Engineer: The target is a Streptomyces protein of peptidase inhibitor family I36: MGTTAHAAQSAQSAQSAQSVQSVQGEPTVRIMAGSCSSGNFCMFDLVNYNAGSTTSTNLWRDIVHDDDNFAGNHWRDGNGNLTTQVMDNRTSSVKNESGCRVYLWSNPGYSGENIAYSDGSWDPDLGARPFVGDNAASSADFSC
The starting binder is an antibody Fv: VH: EVQLVESGGGLVQPGGSLRLSCAASGFTDGTSETHWVRQAPGKGLEWVAAINHGSGRTYYADSVKGRFTISADTSKNTAYLQMNSLRAEDTAVYYCSRWDLPYNQRVWGQGTLVTVSS VL: DIQMTQSPSSLSASVGDRVTITCRASQDIFYNLAWYQQKPGKAPKLLIYSADRLQSGVPSRFSGSRSGTDFTLTISSLQPEDFATYYCQQSWSAPLTFGQGTKVEIK

A model of the two together, with the target as the first chain:
Amino acid sequence: MGTTAHAAQSAQSAQSAQSVQSVQGEPTVRIMAGSCSSGNFCMFDLVNYNAGSTTSTNLWRDIVHDDDNFAGNHWRDGNGNLTTQVMDNRTSSVKNESGCRVYLWSNPGYSGENIAYSDGSWDPDLGARPFVGDNAASSADFSC
Amino acid sequence: EVQLVESGGGLVQPGGSLRLSCAASGFTDGTSETHWVRQAPGKGLEWVAAINHGSGRTYYADSVKGRFTISADTSKNTAYLQMNSLRAEDTAVYYCSRWDLPYNQRVWGQGTLVTVSS
Amino acid sequence: DIQMTQSPSSLSASVGDRVTITCRASQDIFYNLAWYQQKPGKAPKLLIYSADRLQSGVPSRFSGSRSGTDFTLTISSLQPEDFATYYCQQSWSAPLTFGQGTKVEIK
């Protein structure tokens, strides 16, 4: 199984919105690289779920439903802030904690080549997948 | 209307070289990979190689690794399979294949025959 | 490399029969399997992708299923035009191996 390198569900949890309440320039709460909360399909800009990234290179995005065009989406950084960096053609690893089968597609609108992930599966390197390889995904849909 | 046309097949001596072309027409942006699949006479299908057009990443069957090189020229909408050090067991019809987005279908060429014989 | 063990290698059946062809993957490929039909002298035709999704324009008598690493193509009521050779292909990891094929002959 492509998830045999990981026996547990998500390794980290995403920060809640309330834990980042900051005023007057106080420190922000850092999002742990590779976290993927139950119920989410989690996408990472770097292989190995952003392992070894800095706050600015810990680019991630979680979704709970179909997304027909990653060009309309921006990555979040290690502080949880929405960046100006567009997701399209930039996903390198994923974790599927969604409860559903998730398809990644090479093109918008759930079209082109696809690769499918069972619930609970993790993929550290999309570059190992000839269909929808590293930095090639443009949409995702869920089959529940 | 989409079309794939393979060309470059023919008769070649063992140890020789050929370059196959897969010319695409009518495809829109967003095709992600071109694949080469071959079929020896009277035998089954064998996947040979693929190139991801976005990343440029290439993939090869073990039987051809180090001898065949897949490449693409997006300005000409054409993929290539450079075949070196050809062997008798490389004798096959070679097909190329791509996904056609508007009709959500996999399209195949007609095939081109490569015969490796002394 | 992922081996795809396809069975049977050939079968004969009558029009109207239910036909089942199986493939077993040597490791987990999740749903990343396609089924192809090929008639003599023609390029393969995609029937099923992602294990159980029917390609547009393919008759509904064709269906696919997965149980772990075991995959099944079913033809619910065989028709004369279904005489062909059928191949599975895994799409998880290069090399994208095919099964050896199943030749279906109509009695």
Where do they meet?

Analyst: The light chain lies across target strands carrying R101, Y103 and N114 to Y117. The heavy chain faces the loop residues S106 to E113, and both chains reach the stretch from G127 to V132. H: and L: mark the antibody's chains, each numbered sequentially, and residues without a prefix belong to the target. These structures and binding effects are model predictions, so experiments might show something different.

Engineer: Each round is compared with the parent sequence, the best design so far. What does H:R106I do?

Analyst: It is predicted to be damaging. H:R106, in CDR-H3, forms a salt bridge with E113, and the variant has no reliable docked position. Isoleucine cannot pair with a carboxylate, so the likely cost is leaving E113 without its partner.

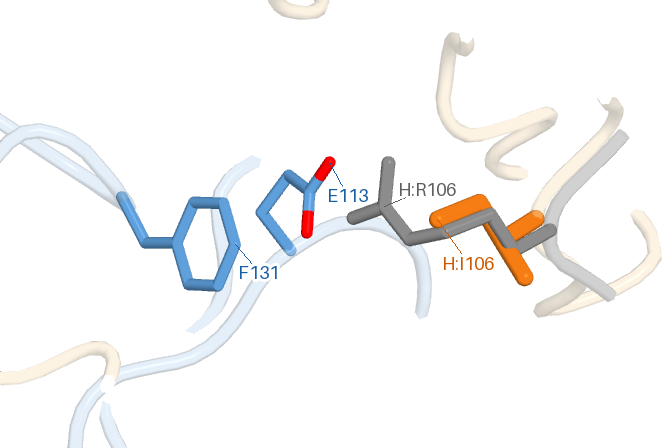
H:R106I near E113 and F131, with the old side chain gray, the new one orange and target residues blue. The close-ups each come from a single predicted structure, whose polar contacts are dashed; the description keeps to bonds found in a majority of the models.

Engineer: How about L:S93P, in CDR-L3?

Analyst: The prediction is that it is damaging, and the binding mode becomes uncertain. The serine only grazes A128, R129 and P130, so its contacts explain little. Proline restricts the backbone and may distort the loop.

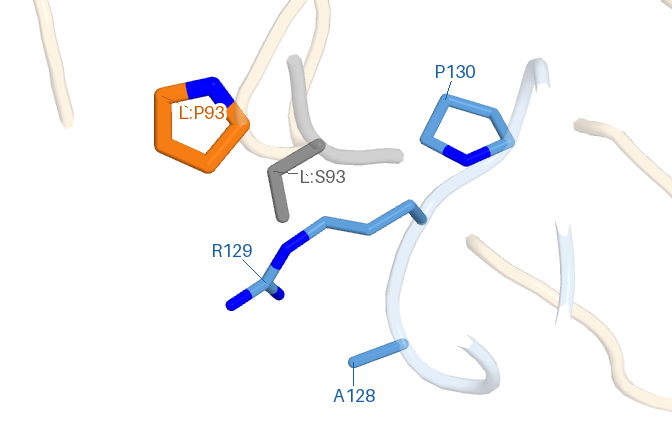
L:S93P beside A128, R129 and P130.

Engineer: And its neighbor, with L:W92E?

Analyst: That substitution is predicted to be damaging. The tryptophan rests against I115, Y117 and R129, whereas the glutamate variant cannot be placed with confidence. A possible charge pair with R129 seems a poor replacement for a broad aromatic surface.

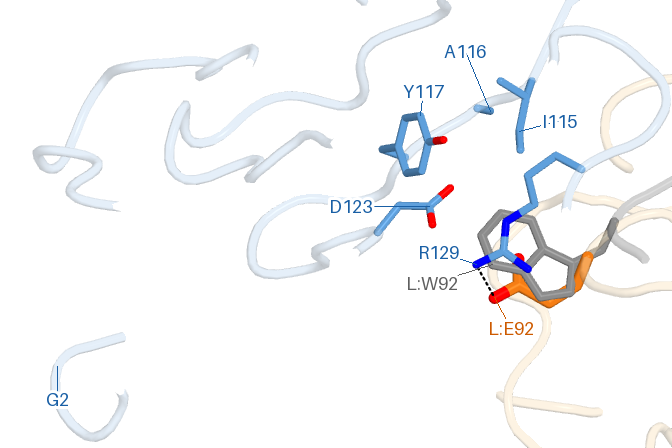
L:W92E with I115, Y117, D123 and R129.

Engineer: What happens with L:D52Y?

Analyst: A damaging effect is predicted. This CDR-L2 aspartate makes a salt bridge with R101. Tyrosine removes the charge and adds bulk, either of which could explain why no dependable complex emerges.

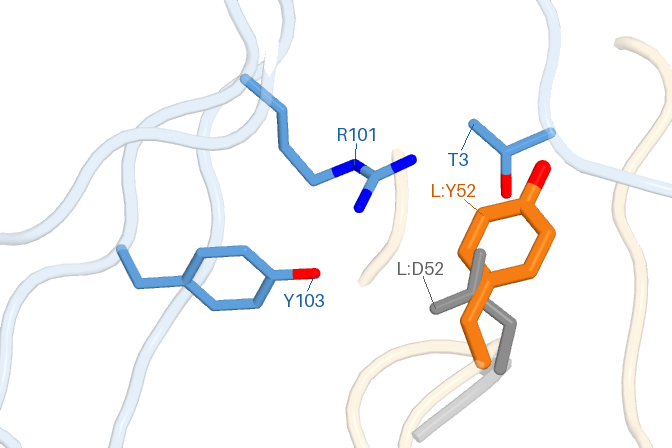
L:D52Y near R101 and Y103.

Engineer: What about H:D29A+H:R106H+L:N32I?

Analyst: The combination is predicted to be damaging, with no trustworthy pose. H:D29 has no steady target contact, but H:R106 pairs with E113, and L:N32 touches I115 and A116 while hydrogen-bonding to the A116 backbone. Histidine is short and mostly uncharged, and an isoleucine side chain cannot hydrogen-bond. Both are plausible causes, but the round cannot separate them.

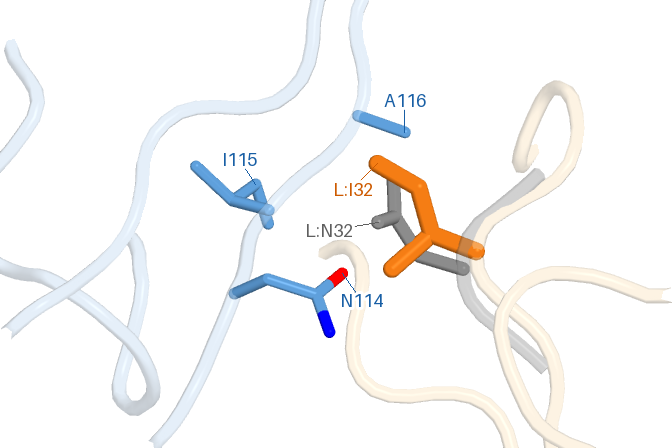
L:N32I beside N114, I115 and A116.

Engineer: How does L:S91T fare?

Analyst: It is predicted to be advantageous and joins the parent sequence. Both serine and threonine contact F131 from CDR-L3, while elsewhere H:N52 gains a hydrogen bond to the V132 backbone. The added methyl may subtly reseat the target loop, though the contacts do not establish that.

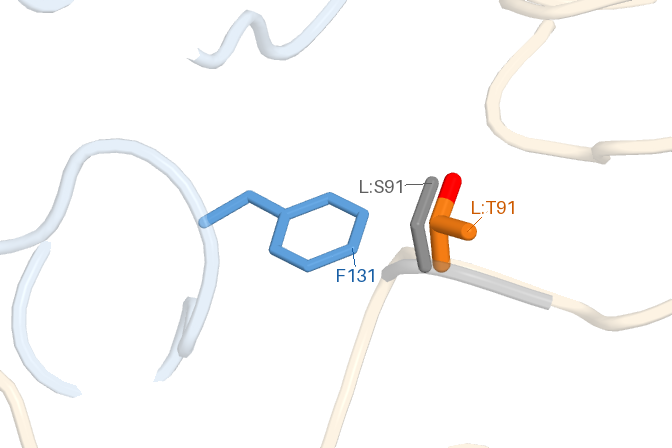
L:S91T next to F131.

Engineer: And L:F30D, in CDR-L1?

Analyst: This one is predicted to be strongly advantageous, so it is carried forward. Phenylalanine merely leans on S118 and S121. Aspartate lies against Y117 and S118 and hydrogen-bonds to both the backbone and side chain of S118, while L:Y31 gains a hydrogen bond to R101. This serine-rich turn appears to suit a short acceptor better than a hydrophobic ring.

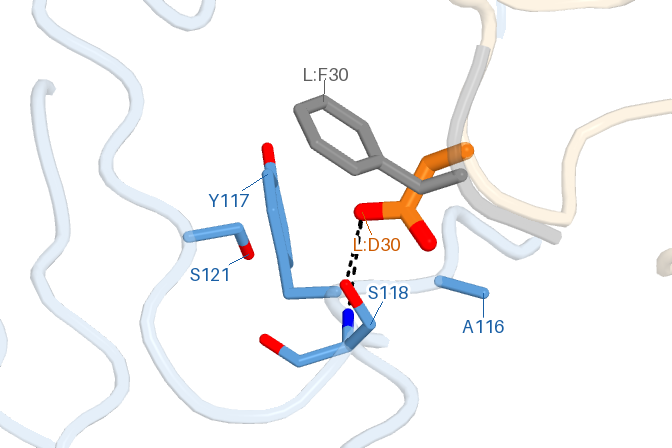
L:F30D with Y117, S118 and S121.

Engineer: What does H:W99Y change?

Analyst: It is predicted to be tolerated, with no clear gain or loss, and the parent sequence keeps tryptophan. That CDR-H3 residue covers G112, and tyrosine reaches E113 as well. Either ring seems able to lie over the exposed glycine.

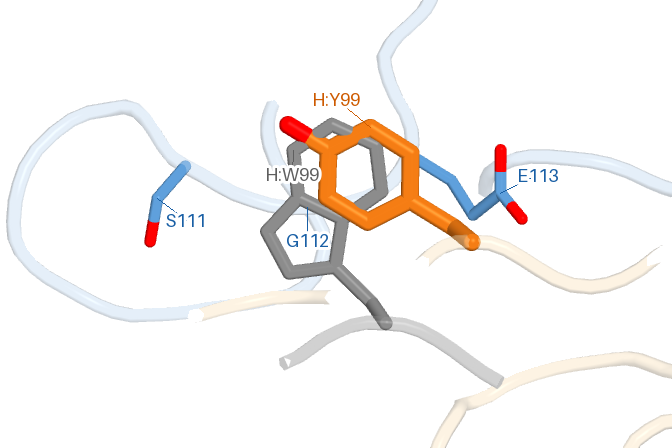
H:W99Y near G112 and E113.

Engineer: What about L:W92Q?

Analyst: The predicted effect is severely damaging. Tryptophan now spans I115, Y117, D123 and R129, but glutamine only brushes I115, A128 and R129. H:N104 picks up contact with S111, yet H:E33 and H:N52 lose their hydrogen bonds to the V132 backbone. Since neutral glutamine suffers as well as glutamate, the missing ring is the likeliest common cause.

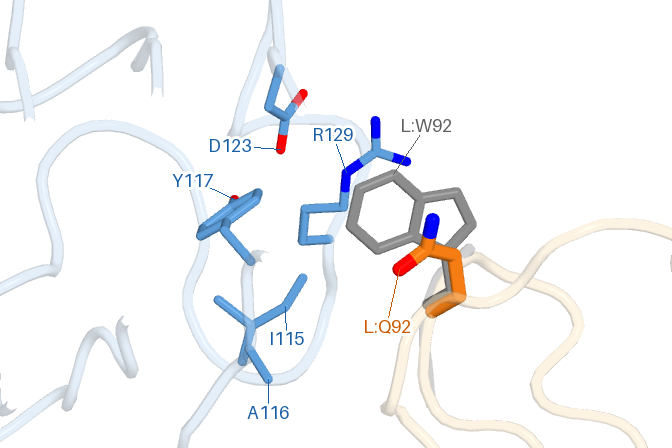
L:W92Q among I115, Y117, D123 and R129.

Engineer: And H:L101A?

Analyst: Alanine is predicted to be tolerated, performing about as well as leucine, and is not adopted. It retains contact with N107 but no longer reaches S111. That polar loop probably offers the CDR-H3 leucine little hydrophobic burial.

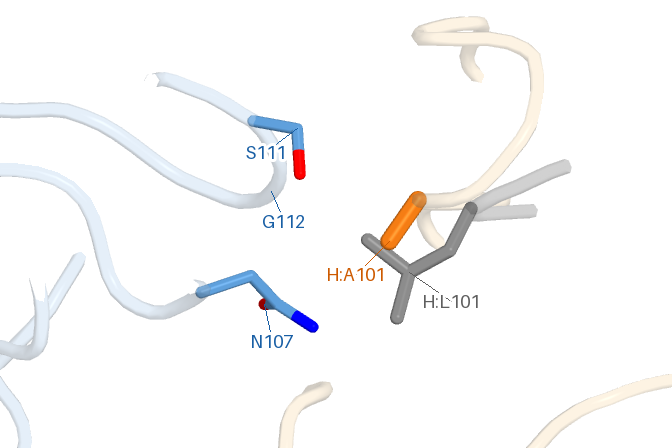
H:L101A beside N107 and S111.

Engineer: How does H:N52R do, in CDR-H2?

Analyst: The prediction is that it is tolerated but brings no real improvement, so asparagine stays. Arginine gives up the hydrogen bond to the V132 backbone, bonds instead to the backbone of R129 and P130, and touches G133. This looks like an even trade along the same loop.

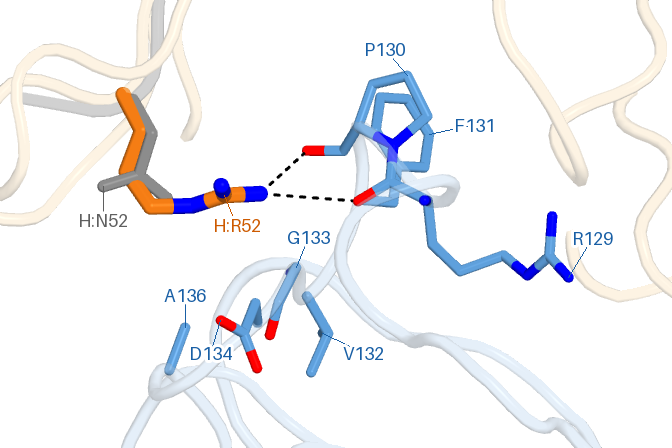
H:N52R alongside R129, P130, V132 and G133.

Engineer: What comes of L:D30Y+L:T91A+L:S93L?

Analyst: Together they are predicted to be severely damaging, leaving the docking unresolved. The set removes the aspartate bonded to S118, shrinks a residue touching F131, and adds bulk beside A128 to P130. Losing the aspartate is a reasonable suspect, given the earlier comparison with phenylalanine, but no single substitution can be assigned the blame.

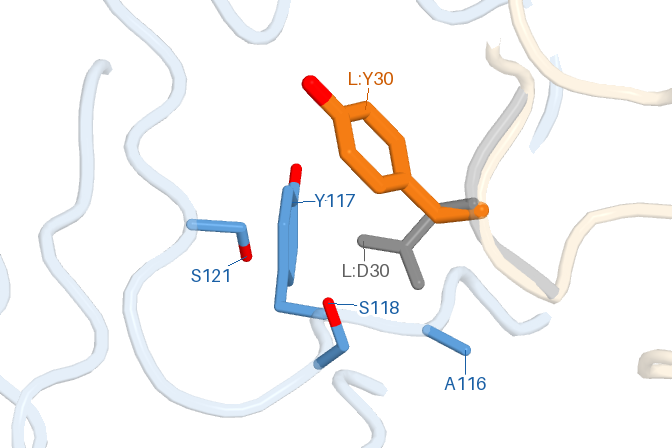
L:D30Y near Y117, S118 and S121.

Engineer: And L:D30K alone?

Analyst: Lysine is predicted to be highly damaging. It touches only S121, the hydrogen bonds to S118 disappear, and L:Y31 loses its bond to R101. Polarity alone is apparently not enough, since a long, positive donor cannot do the job of a short acceptor.

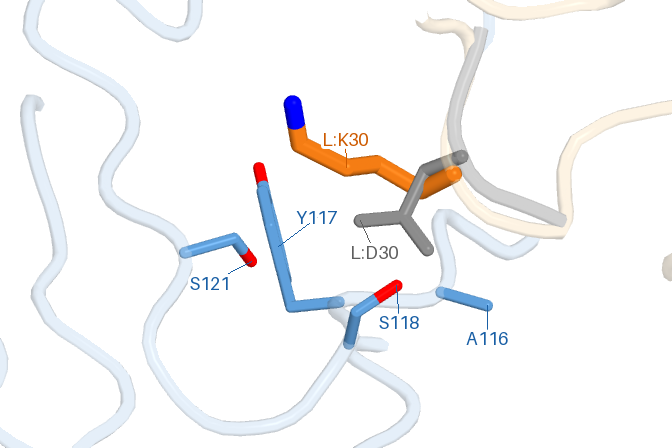
L:D30K with Y117, S118 and S121.

Engineer: What about the framework substitution L:Y49R?

Analyst: It is predicted to be advantageous and enters the parent sequence. Tyrosine sits against W105 and N114, whereas arginine keeps the W105 contact and hydrogen-bonds to the G112 backbone. Elsewhere, H:W99 gains contact with E113, H:R106 with F131, and L:R53 with W105, although L:R53 loses its salt bridge to D141. Arginine's ability to lie against a ring while reaching a carbonyl may explain the net benefit.

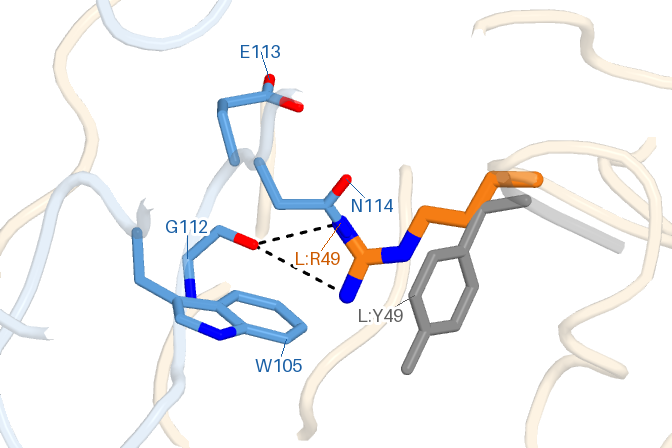
L:Y49R near W105, G112 and N114.

Engineer: How does H:E33N+L:T91A+L:L96A turn out?

Analyst: The set is predicted to be advantageous and is kept. H:E33, in CDR-H1, touches P130 and bonds to the V132 backbone, but sits close to the like-charged E113. Asparagine removes that repulsion and bonds to the backbone of P130 and F131. Both CDR-L3 alanines still touch F131, though L:A96 lacks leucine's contact with P130. H:H35 now meets P130 and bonds to its backbone, and L:A94 forms a backbone-to-backbone hydrogen bond with A128. Smaller side chains may let the target loop settle closer, but the credit belongs to the group. L:T91A also appears in the earlier damaging set, so its own effect remains unknown.

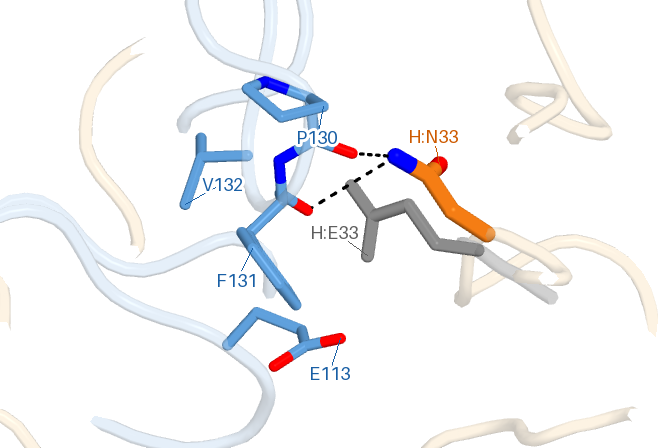
H:E33N with E113, P130, F131 and V132.

Engineer: Which design is best overall?

Analyst: The one carrying H:E33N+L:F30D+L:Y49R+L:S91A+L:L96A relative to the start. It is predicted to be far better than the starting antibody, with a confidently modelled interface.
Its sequence is: VH: EVQLVESGGGLVQPGGSLRLSCAASGFTDGTSNTHWVRQAPGKGLEWVAAINHGSGRTYYADSVKGRFTISADTSKNTAYLQMNSLRAEDTAVYYCSRWDLPYNQRVWGQGTLVTVSS VL: DIQMTQSPSSLSASVGDRVTITCRASQDIDYNLAWYQQKPGKAPKLLIRSADRLQSGVPSRFSGSRSGTDFTLTISSLQPEDFATYYCQQAWSAPATFGQGTKVEIK

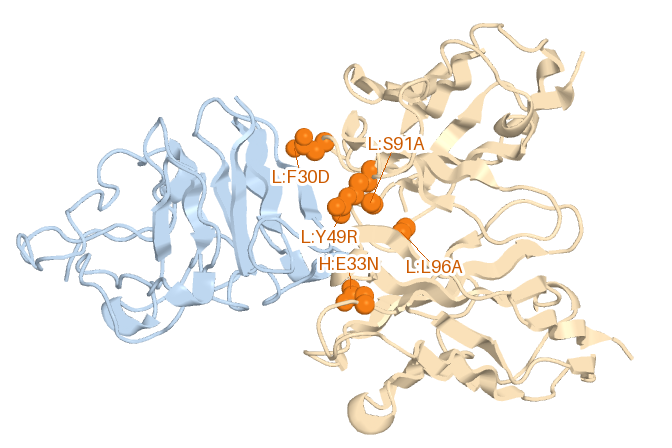
The whole final complex, with the target pale blue, the binder pale orange and side chains that differ from the start as orange spheres.

Engineer: So what does this target want from a binder?

Analyst: The predictions favor a short acceptor, aspartate, at L:30 for S118, and tryptophan at L:92 over I115, Y117 and R129. They favor opposite charges facing E113 and R101, supplied by H:R106 and L:D52, and arginine at L:49 to reach W105 and the G112 backbone. Around P130 and F131, they favor neutral asparagine at H:33 together with small residues at L:91 and L:96, supported only as a set. L:N32 keeps its bond to the A116 backbone, though it is never changed alone.

There is more freedom at H:99, H:101 and H:52, where tyrosine, alanine and arginine, respectively, make little predicted difference. The changes to avoid are lysine or an aromatic ring at L:30, glutamate or glutamine at L:92, proline at L:93, and uncharged replacements for H:R106 or L:D52.